The target is the archaeal tRNA(fMet)-specific endonuclease VapC.

Target sequence: MIRMVEVLVDTSFIIAMANIPIKGMDRLEVKLGRVEFLIPDVVVKELERIAIDAGVKRAREARAALQLIYDARFRSKARMIDITKVSDTEGKSAKEGKVGSKVDDLIVGYAESAGCYVATLDREMIRRLRGRCAGIITLQDDTLTIA

Starting minibinder: YLDYEEFVELVKKRVEKIKERGNEEAYEKAEKAFEEFKEAKKNGLDEEEFRNAKHEFITILFEIAEELEEEEEN

Co-folded model of the target and the binder:
């Protein structure tokens, strides 16, 4: 009856989910089906690094994202995945990239291979993903939109 | 998730930065928390317990960093 839709999240999106009262989930699920968030382990690792090593404002935001990820209500709609096992030709430069670039390359590679949705606020990520995944979910102000 | 070695390496750098600030109370608080974290891991933690221990320690480090930044941003 209800379709299930897998949505891969990047660091920008999970931080926004934890720090902004997001609107539009019901409307989005009417259009797409029931959303299951896929949280890459590399994104969680990046959040841990930010929480320890960044300035207070950025660290606070990352801590909130980690708290969300550990929240039982959120975990009922989400699962952790390892996107580093996708080693195909699409990500041939990922190992040479900078730290942030490496995570972005892994996300693009996984989404293209799996054909899932990607949730991101990063305009460059949206540009890279267009036409290469099932679709792109982003925010316009505090409201979920399909890009 | 950061593994134990990755986490300890990053935390050592952060604790050294706190020490360099010259706030002895902040440094002692950070070192105590770090020793407690290492002792807990030494006594054995399953995967969930390890994640919770990291989260607890990150919280302490954040609180210390927030207090230190407020002292400078007056």
């Amino acid at each position: 009856m209800i379709r299930m839709v897998e949505v891969l999240v990047d660091t920008s999106f999970i931080i926004a989910m934890a720090n902004i009262p997001i609107k539009g989930m019901d409307r989005l699920e009417v259009k797409l089906g029931r959303v299951e968030f896929l949280i890459p382990d590399v994104v969680v690792k990046e959040l841990e690094r930010i929480a320890i090593d960044a300035g207070v404002k950025r660290a606070r935001e990352a801590r909130a994202a980690l708290q969300l990820i550990y929240d039982a209500r959120f975990r009922s709609k989400a699962r952790m995945i390892d996107i580093t096992k996708v080693s195909d030709t699409e990500g041939k430069s990922a190992k040479e990239g900078k730290v942030g670039s490496k995570v972005d390359d892994l996300i693009v590679g996984y989404a293209e291979s799996a054909g899932c949705y990607v949730a991101t606020l990063d305009r460059e990520m949206i540009r890279r993903l267009r036409g290469r995944c099932a679709g792109i979910i982003t925010l316009q102000d505090d409201t979920l939109t399909i890009a | 998730y950061l593994d134990y070695e990755e986490f300890v390496e990053l935390v050592k750098k952060r604790v050294e930065k706190i020490k360099e600030r010259g706030n002895e109370e902040a440094y002692e608080k950070a070192e105590k928390a770090f020793e407690e974290f290492k002792e807990a891991k030494k006594n054995g933690l399953d995967e969930e317990e390890f994640r919770n221990a990291k989260h607890e320690f990150i919280t302490i480090l954040f609180e210390i960093a927030e207090e230190l930044e407020e002292e400078e941003e007056n």

None of these binders was made or tested, so every structure and binding outcome below is a computed prediction.

## Step 1

L2I+R14H+R51E+F62L was predicted to make the binder looser than the starting design. Binder Leu2 had rested against target Lys45, Glu48 and Arg49, and binder Arg14 against target Ile52. Binder Phe62 had covered target Val56, Ala59, Arg60 and Arg63, while binder Arg51 had no consistent partner. The variant could not be placed reliably, so no single edit could be blamed. The start remained the working design.

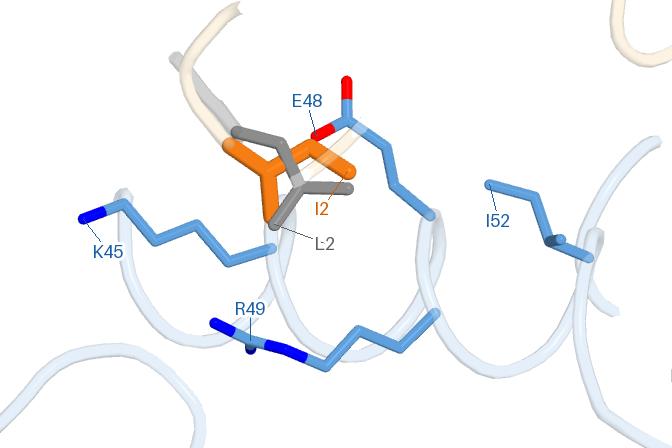
L2I near target Lys45, Glu48, Arg49 and Ile52, with the old side chain gray, the new one orange and target residues blue. Here and below, any dashes link polar atoms that lie close in one sampled model; a bond that most other predictions lack is treated as absent in the text.

## Step 2

With Y1R+F7Y+E66N+E69Y, the binder was predicted to bind much less avidly. The edits replaced the binder's Tyr1, which lay against target Val44, Tyr70 and Met80; Phe7, against target Ile52; and Glu66 and Glu69, both against target Val56. Binder Glu66 had also paired with target Arg60. No dependable binding arrangement emerged to separate these effects, and the set was dropped.

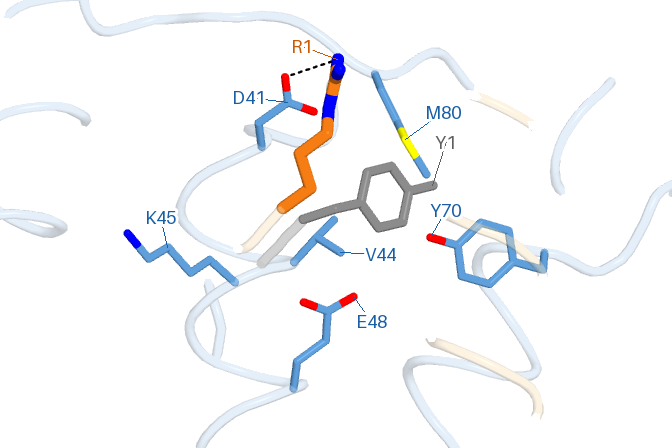
Y1R with target Asp41, Val44, Tyr70 and Met80.

## Step 3

With L2D, the binder was expected to bind worse, and the edit was rejected. Leu2, in the binder's N-terminal loop, had nestled among target Lys45, Glu48 and Arg49, its backbone hydrogen-bonded to Glu48. Aspartate held none of these contacts. The binder shifted, its Asp3 pairing with target Lys45 while its Tyr1 left target Asp41, Val44 and Tyr70. The site appeared to suit a nonpolar group lying along the stems of those charged side chains.

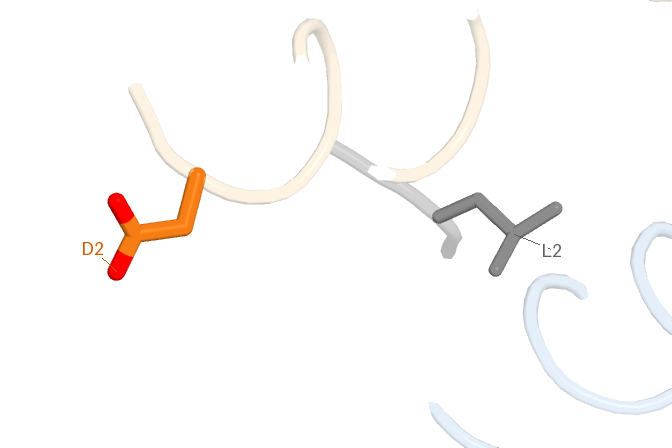
L2D, with the old binder laid onto the new pose.

## Step 4

For E6K, the predicted binding outlook was strongly negative. Glu6, on the binder's first helix, had formed a salt bridge with target Lys45. The variant had no reliable placement, but facing one lysine with another plausibly turned attraction into repulsion. Glu6 stayed.

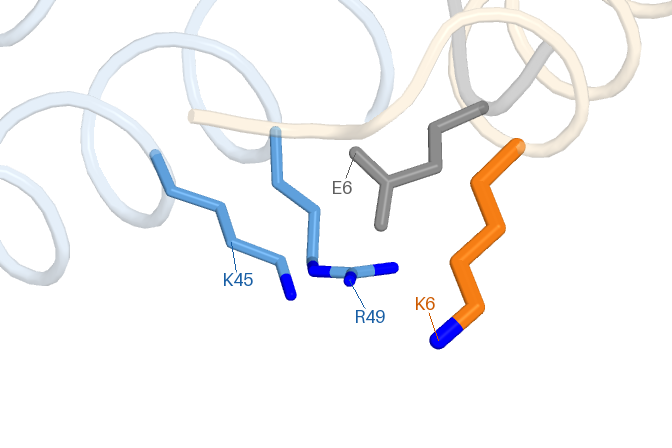
E6K beside target Lys45 and Arg49.

## Step 5

The K54S variant underperformed the working design in predicted binding. Lys54, on the binder's third helix, had made a salt bridge with target Glu48, which a short, uncharged serine could not reproduce. That loss was the likely cause, although the variant's position on the target was uncertain. Lys54 was retained.

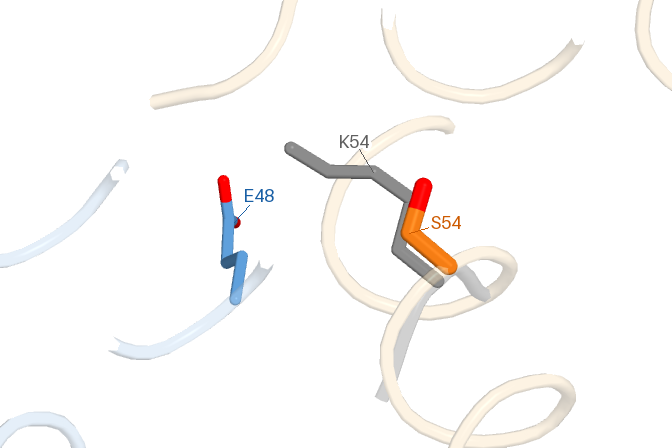
K54S opposite target Glu48.

## Step 6

The takeaway for Y1M was that predicted binding improved greatly. Binder Met1 preserved the backbone hydrogen bond to target Asp41 but gave up the tyrosine's contacts with target Val44, Tyr70 and Met80. Binder His55 also lost touch with target Tyr70. These losses did not explain the gain, though they suggested the aromatic ring was dispensable. Y1M entered the working design.

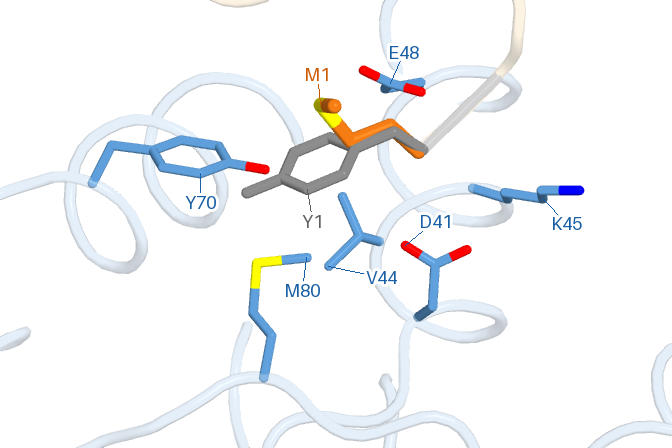
Y1M with target Asp41, Val44, Tyr70 and Met80.

## Step 7

H55T left the binder neither tighter nor looser, as modelled. His55, on the binder's third helix, had leaned on target Gln67, whereas the smaller threonine found no lasting partner. That contact seemed to contribute little, and the working design kept histidine.

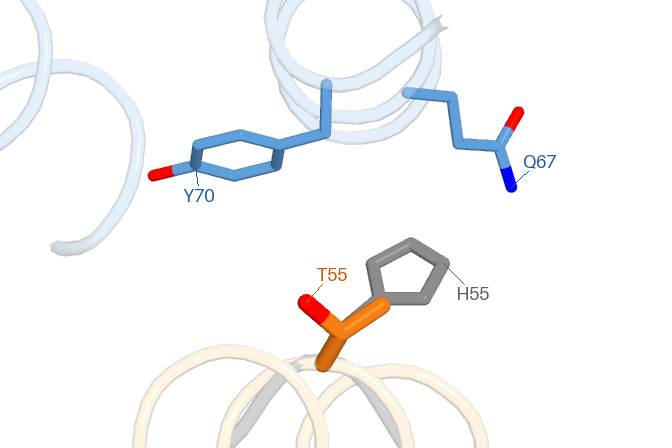
H55T near target Gln67 and Tyr70.

## Step 8

With K17Q+T59I+F62L+E66D, the binder was predicted to bind less avidly. On the binder, Gln17 lost the lysine's marginal contact with target Asp53, Ile59 touched target Arg63 without the threonine's hydrogen bond, and Leu62 fell short of target Val56. Binder Ile58 also left target Ile52. Binder Asp66 gained a salt bridge to target Arg60, which apparently did not offset the rest. The individual effects were unresolved, and none of the edits was kept.

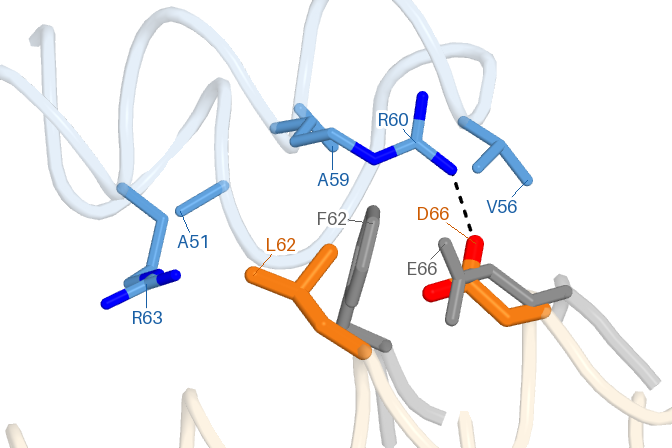
F62L+E66D with target Val56, Ala59, Arg60 and Arg63.

## Step 9

Once K54R was made, the binder was predicted to bind far worse. Arginine kept the salt bridge to target Glu48, and binder Met1 gained contact with that residue, but binder Ile58 came away from target Ile52 and Arg63. The bulkier guanidinium group may have disturbed the seating of the third helix. Together with K54S, this suggested that both charge and shape mattered, so lysine stayed.

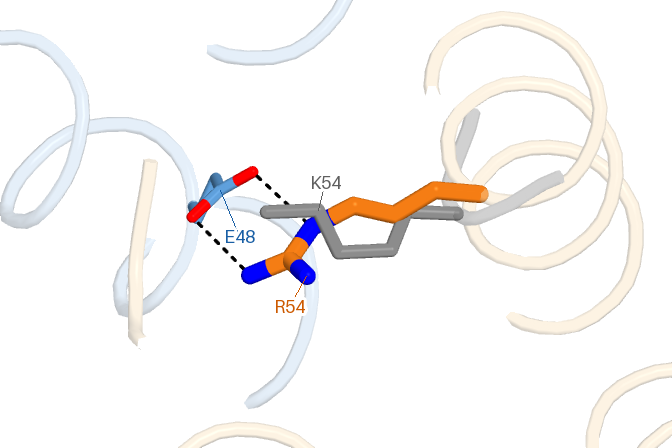
K54R opposite target Glu48.

## Step 10

For L2E+L10M+R14Y+R51E, the computed binding outlook was very poor, and the set was discarded. It altered the binder's Leu2 at target Lys45, Glu48 and Arg49; Leu10 at target Arg49 and Ile52; Arg14 at target Ile52; and Arg51, by then against target Tyr70. No trustworthy complex emerged. An acid at binder position 2 echoed L2D, but its share of the loss was unknown.

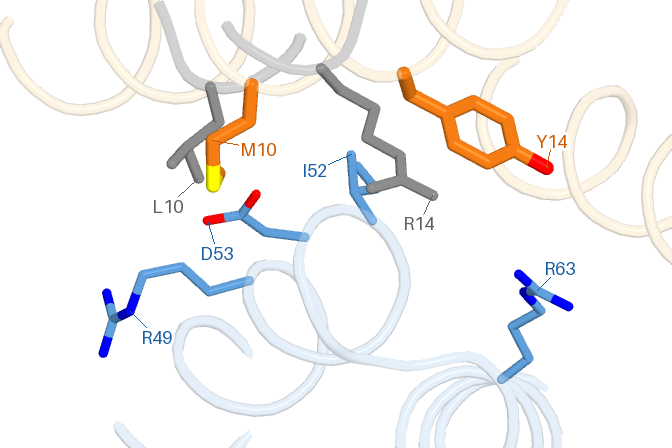
L10M+R14Y near target Arg49, Ile52 and Asp53.

## Step 11

The M1Q+L2Y+L10V+A65M variant fell far below the working design in predicted binding and was set aside. On the binder, Gln1 lost the backbone bond to target Asp41, and Tyr2 merely grazed target Lys45. Binder Val10 held target Ile52 but not Arg49, while binder Met65 only brushed target Ala51 and Ile52. Despite some new contacts elsewhere, the third helix lost its hydrogen bond to target Arg63 and the contact between its Phe62 and target Val56. Loosening at both the N-terminal loop and this helix may have explained the decline.

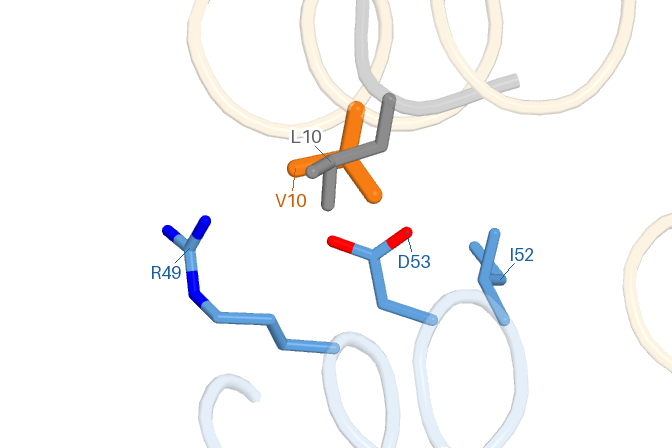
L10V with target Arg49, Ile52 and Asp53.

## Step 12

When E6K was tried on the design carrying Met1, predicted binding again deteriorated sharply. The salt bridge to target Lys45 vanished, and binder Lys6 found no replacement. Farther away, binder Ile58 and Thr59 lost interactions with target Arg63, and binder Phe62 left target Val56. The charge pair seemed to help position the whole binder, and Glu6 was kept.

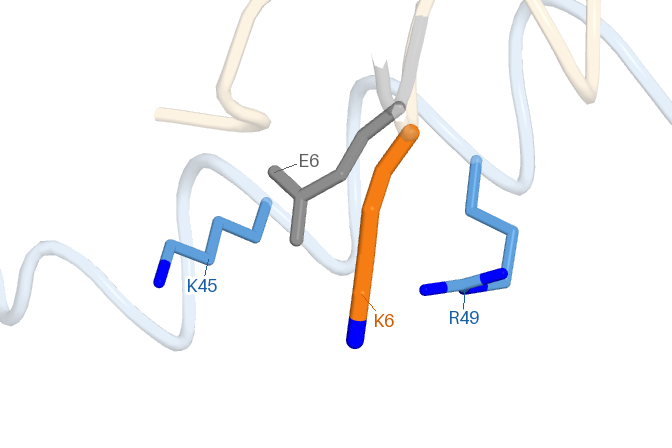
E6K beside target Lys45 and Arg49.

## Step 13

T59V was expected to make the binder looser and was not adopted. Binder Thr59 had both touched and hydrogen-bonded to target Arg63. Valine, similar in shape but lacking the hydroxyl, made only glancing contact, and neighboring binder Ile58 also left that arginine. Although binder Met1 gained a hydrogen bond to the backbone of target Asp41, the result suggested that Arg63 needed a polar partner.

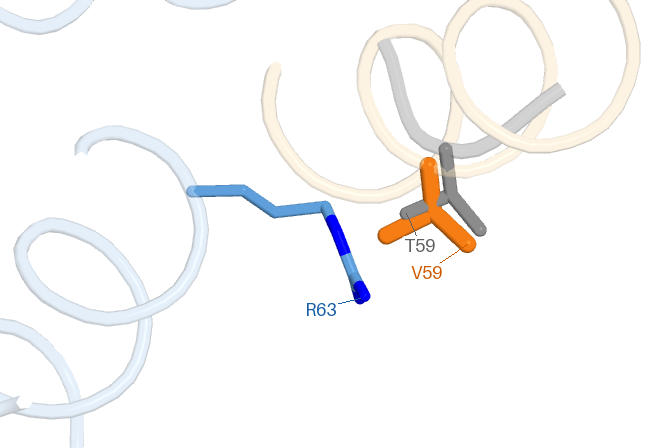
T59V facing target Arg63.

## Step 14

With L10I, the binder was predicted to bind more avidly. Isoleucine met the same target residues as leucine, Arg49 and Ile52, and binder Val11 joined it against Ile52. Binder His55 exchanged target Gln67 for contact with target Leu66 and a hydrogen bond to target Glu48. Branching closer to the backbone may have let the helices settle more snugly. L10I was carried forward.

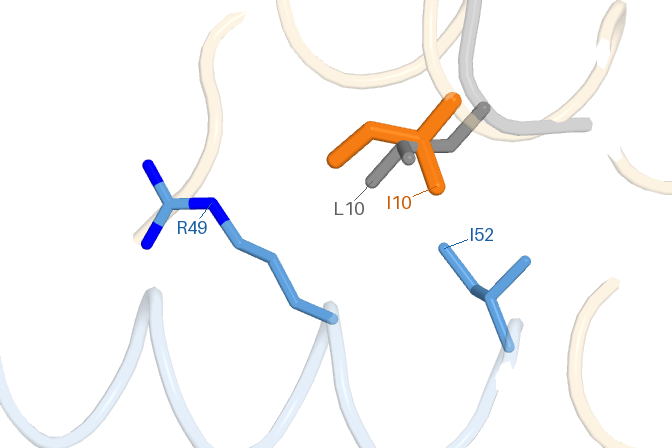
L10I against target Arg49 and Ile52.

## Step 15

With N52D, the binder was expected to bind about equally well. Neither asparagine nor aspartate at this position on the binder's third helix engaged the target consistently, so the added charge probably had little to act on. The working design was unchanged.

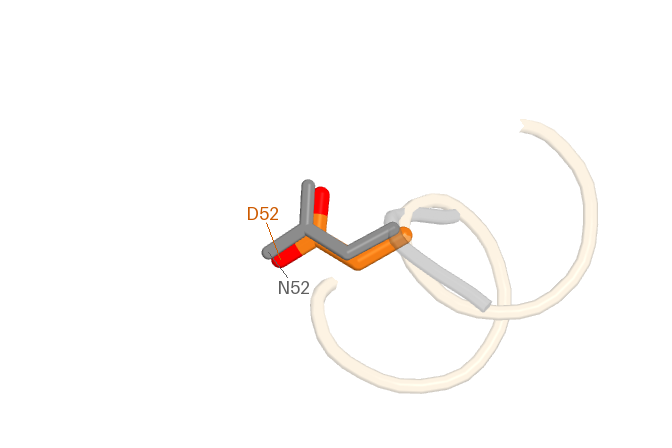
N52D, with no target residue close enough to be drawn.

## Step 16

For I10V+R14K+A40R+T59D, the predicted binding outlook was positive, and all four edits were kept. Binder Val10 retained target Ile52 but released Arg49, and binder Lys14 lay against Ile52 as arginine had. Position 40, on the binder's second helix, stayed clear of the target. Binder Asp59 replaced the threonine's hydrogen bond with a salt bridge to target Arg63. That pairing was a plausible source of the gain and fitted the T59V result, but it was never tested alone.

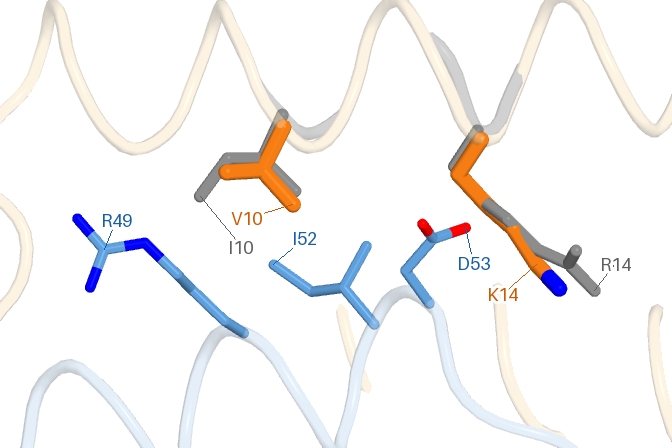
I10V+R14K with target Arg49, Ile52 and Asp53.

## The best design and what the target favored

The best design carried Y1M+L10V+R14K+A40R+T59D. It was predicted to bind far better than the start, with a confidently modelled interface.

Final sequence: MLDYEEFVEVVKKKVEKIKERGNEEAYEKAEKAFEEFKERKKNGLDEEEFRNAKHEFIDILFEIAEELEEEEEN

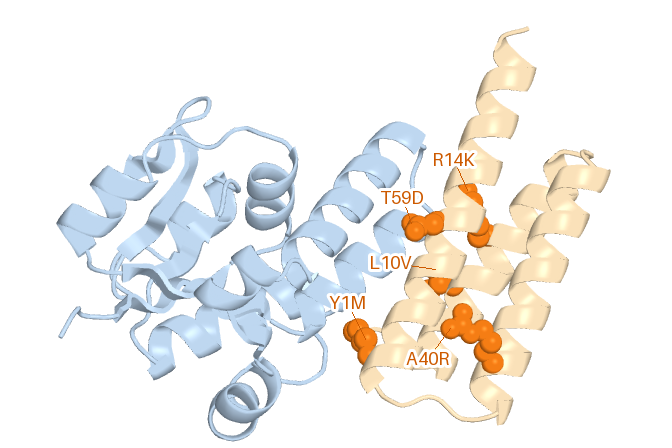
The whole final complex, with the target pale blue, the binder pale orange and side chains that differ from the start as orange spheres.

The predictions favored a largely nonpolar center. The binder's Phe7, Val10, Val11, Lys14 and Ile58 surrounded target Ile52, while its Phe62 covered target Val56, Ala59, Arg60 and Arg63. Binder position 10 suited a β-branched hydrophobic residue, with isoleucine supported on its own and valine only in combination. At the binder's N-terminus, the predictions preferred Met1 to tyrosine, with its backbone bonded to target Asp41, and Leu2 lying along target Lys45, Glu48 and Arg49.

Around that center, they favored complementary charges: binder Glu6 for target Lys45, binder Lys54 for target Glu48, and a hydrogen-bonding or acidic residue at binder position 59 for target Arg63. Binder Lys17 and Glu66 paired with target Asp53 and Arg60, respectively, though neither was varied alone.

The binder substitutions to avoid, on these predictions, were an acid at position 2, lysine at 6, serine or arginine at 54, and a purely nonpolar side chain at 59. Binder positions 52 and 55 each tolerated the one change tried, although His55 was tested before it acquired its hydrogen bond to target Glu48.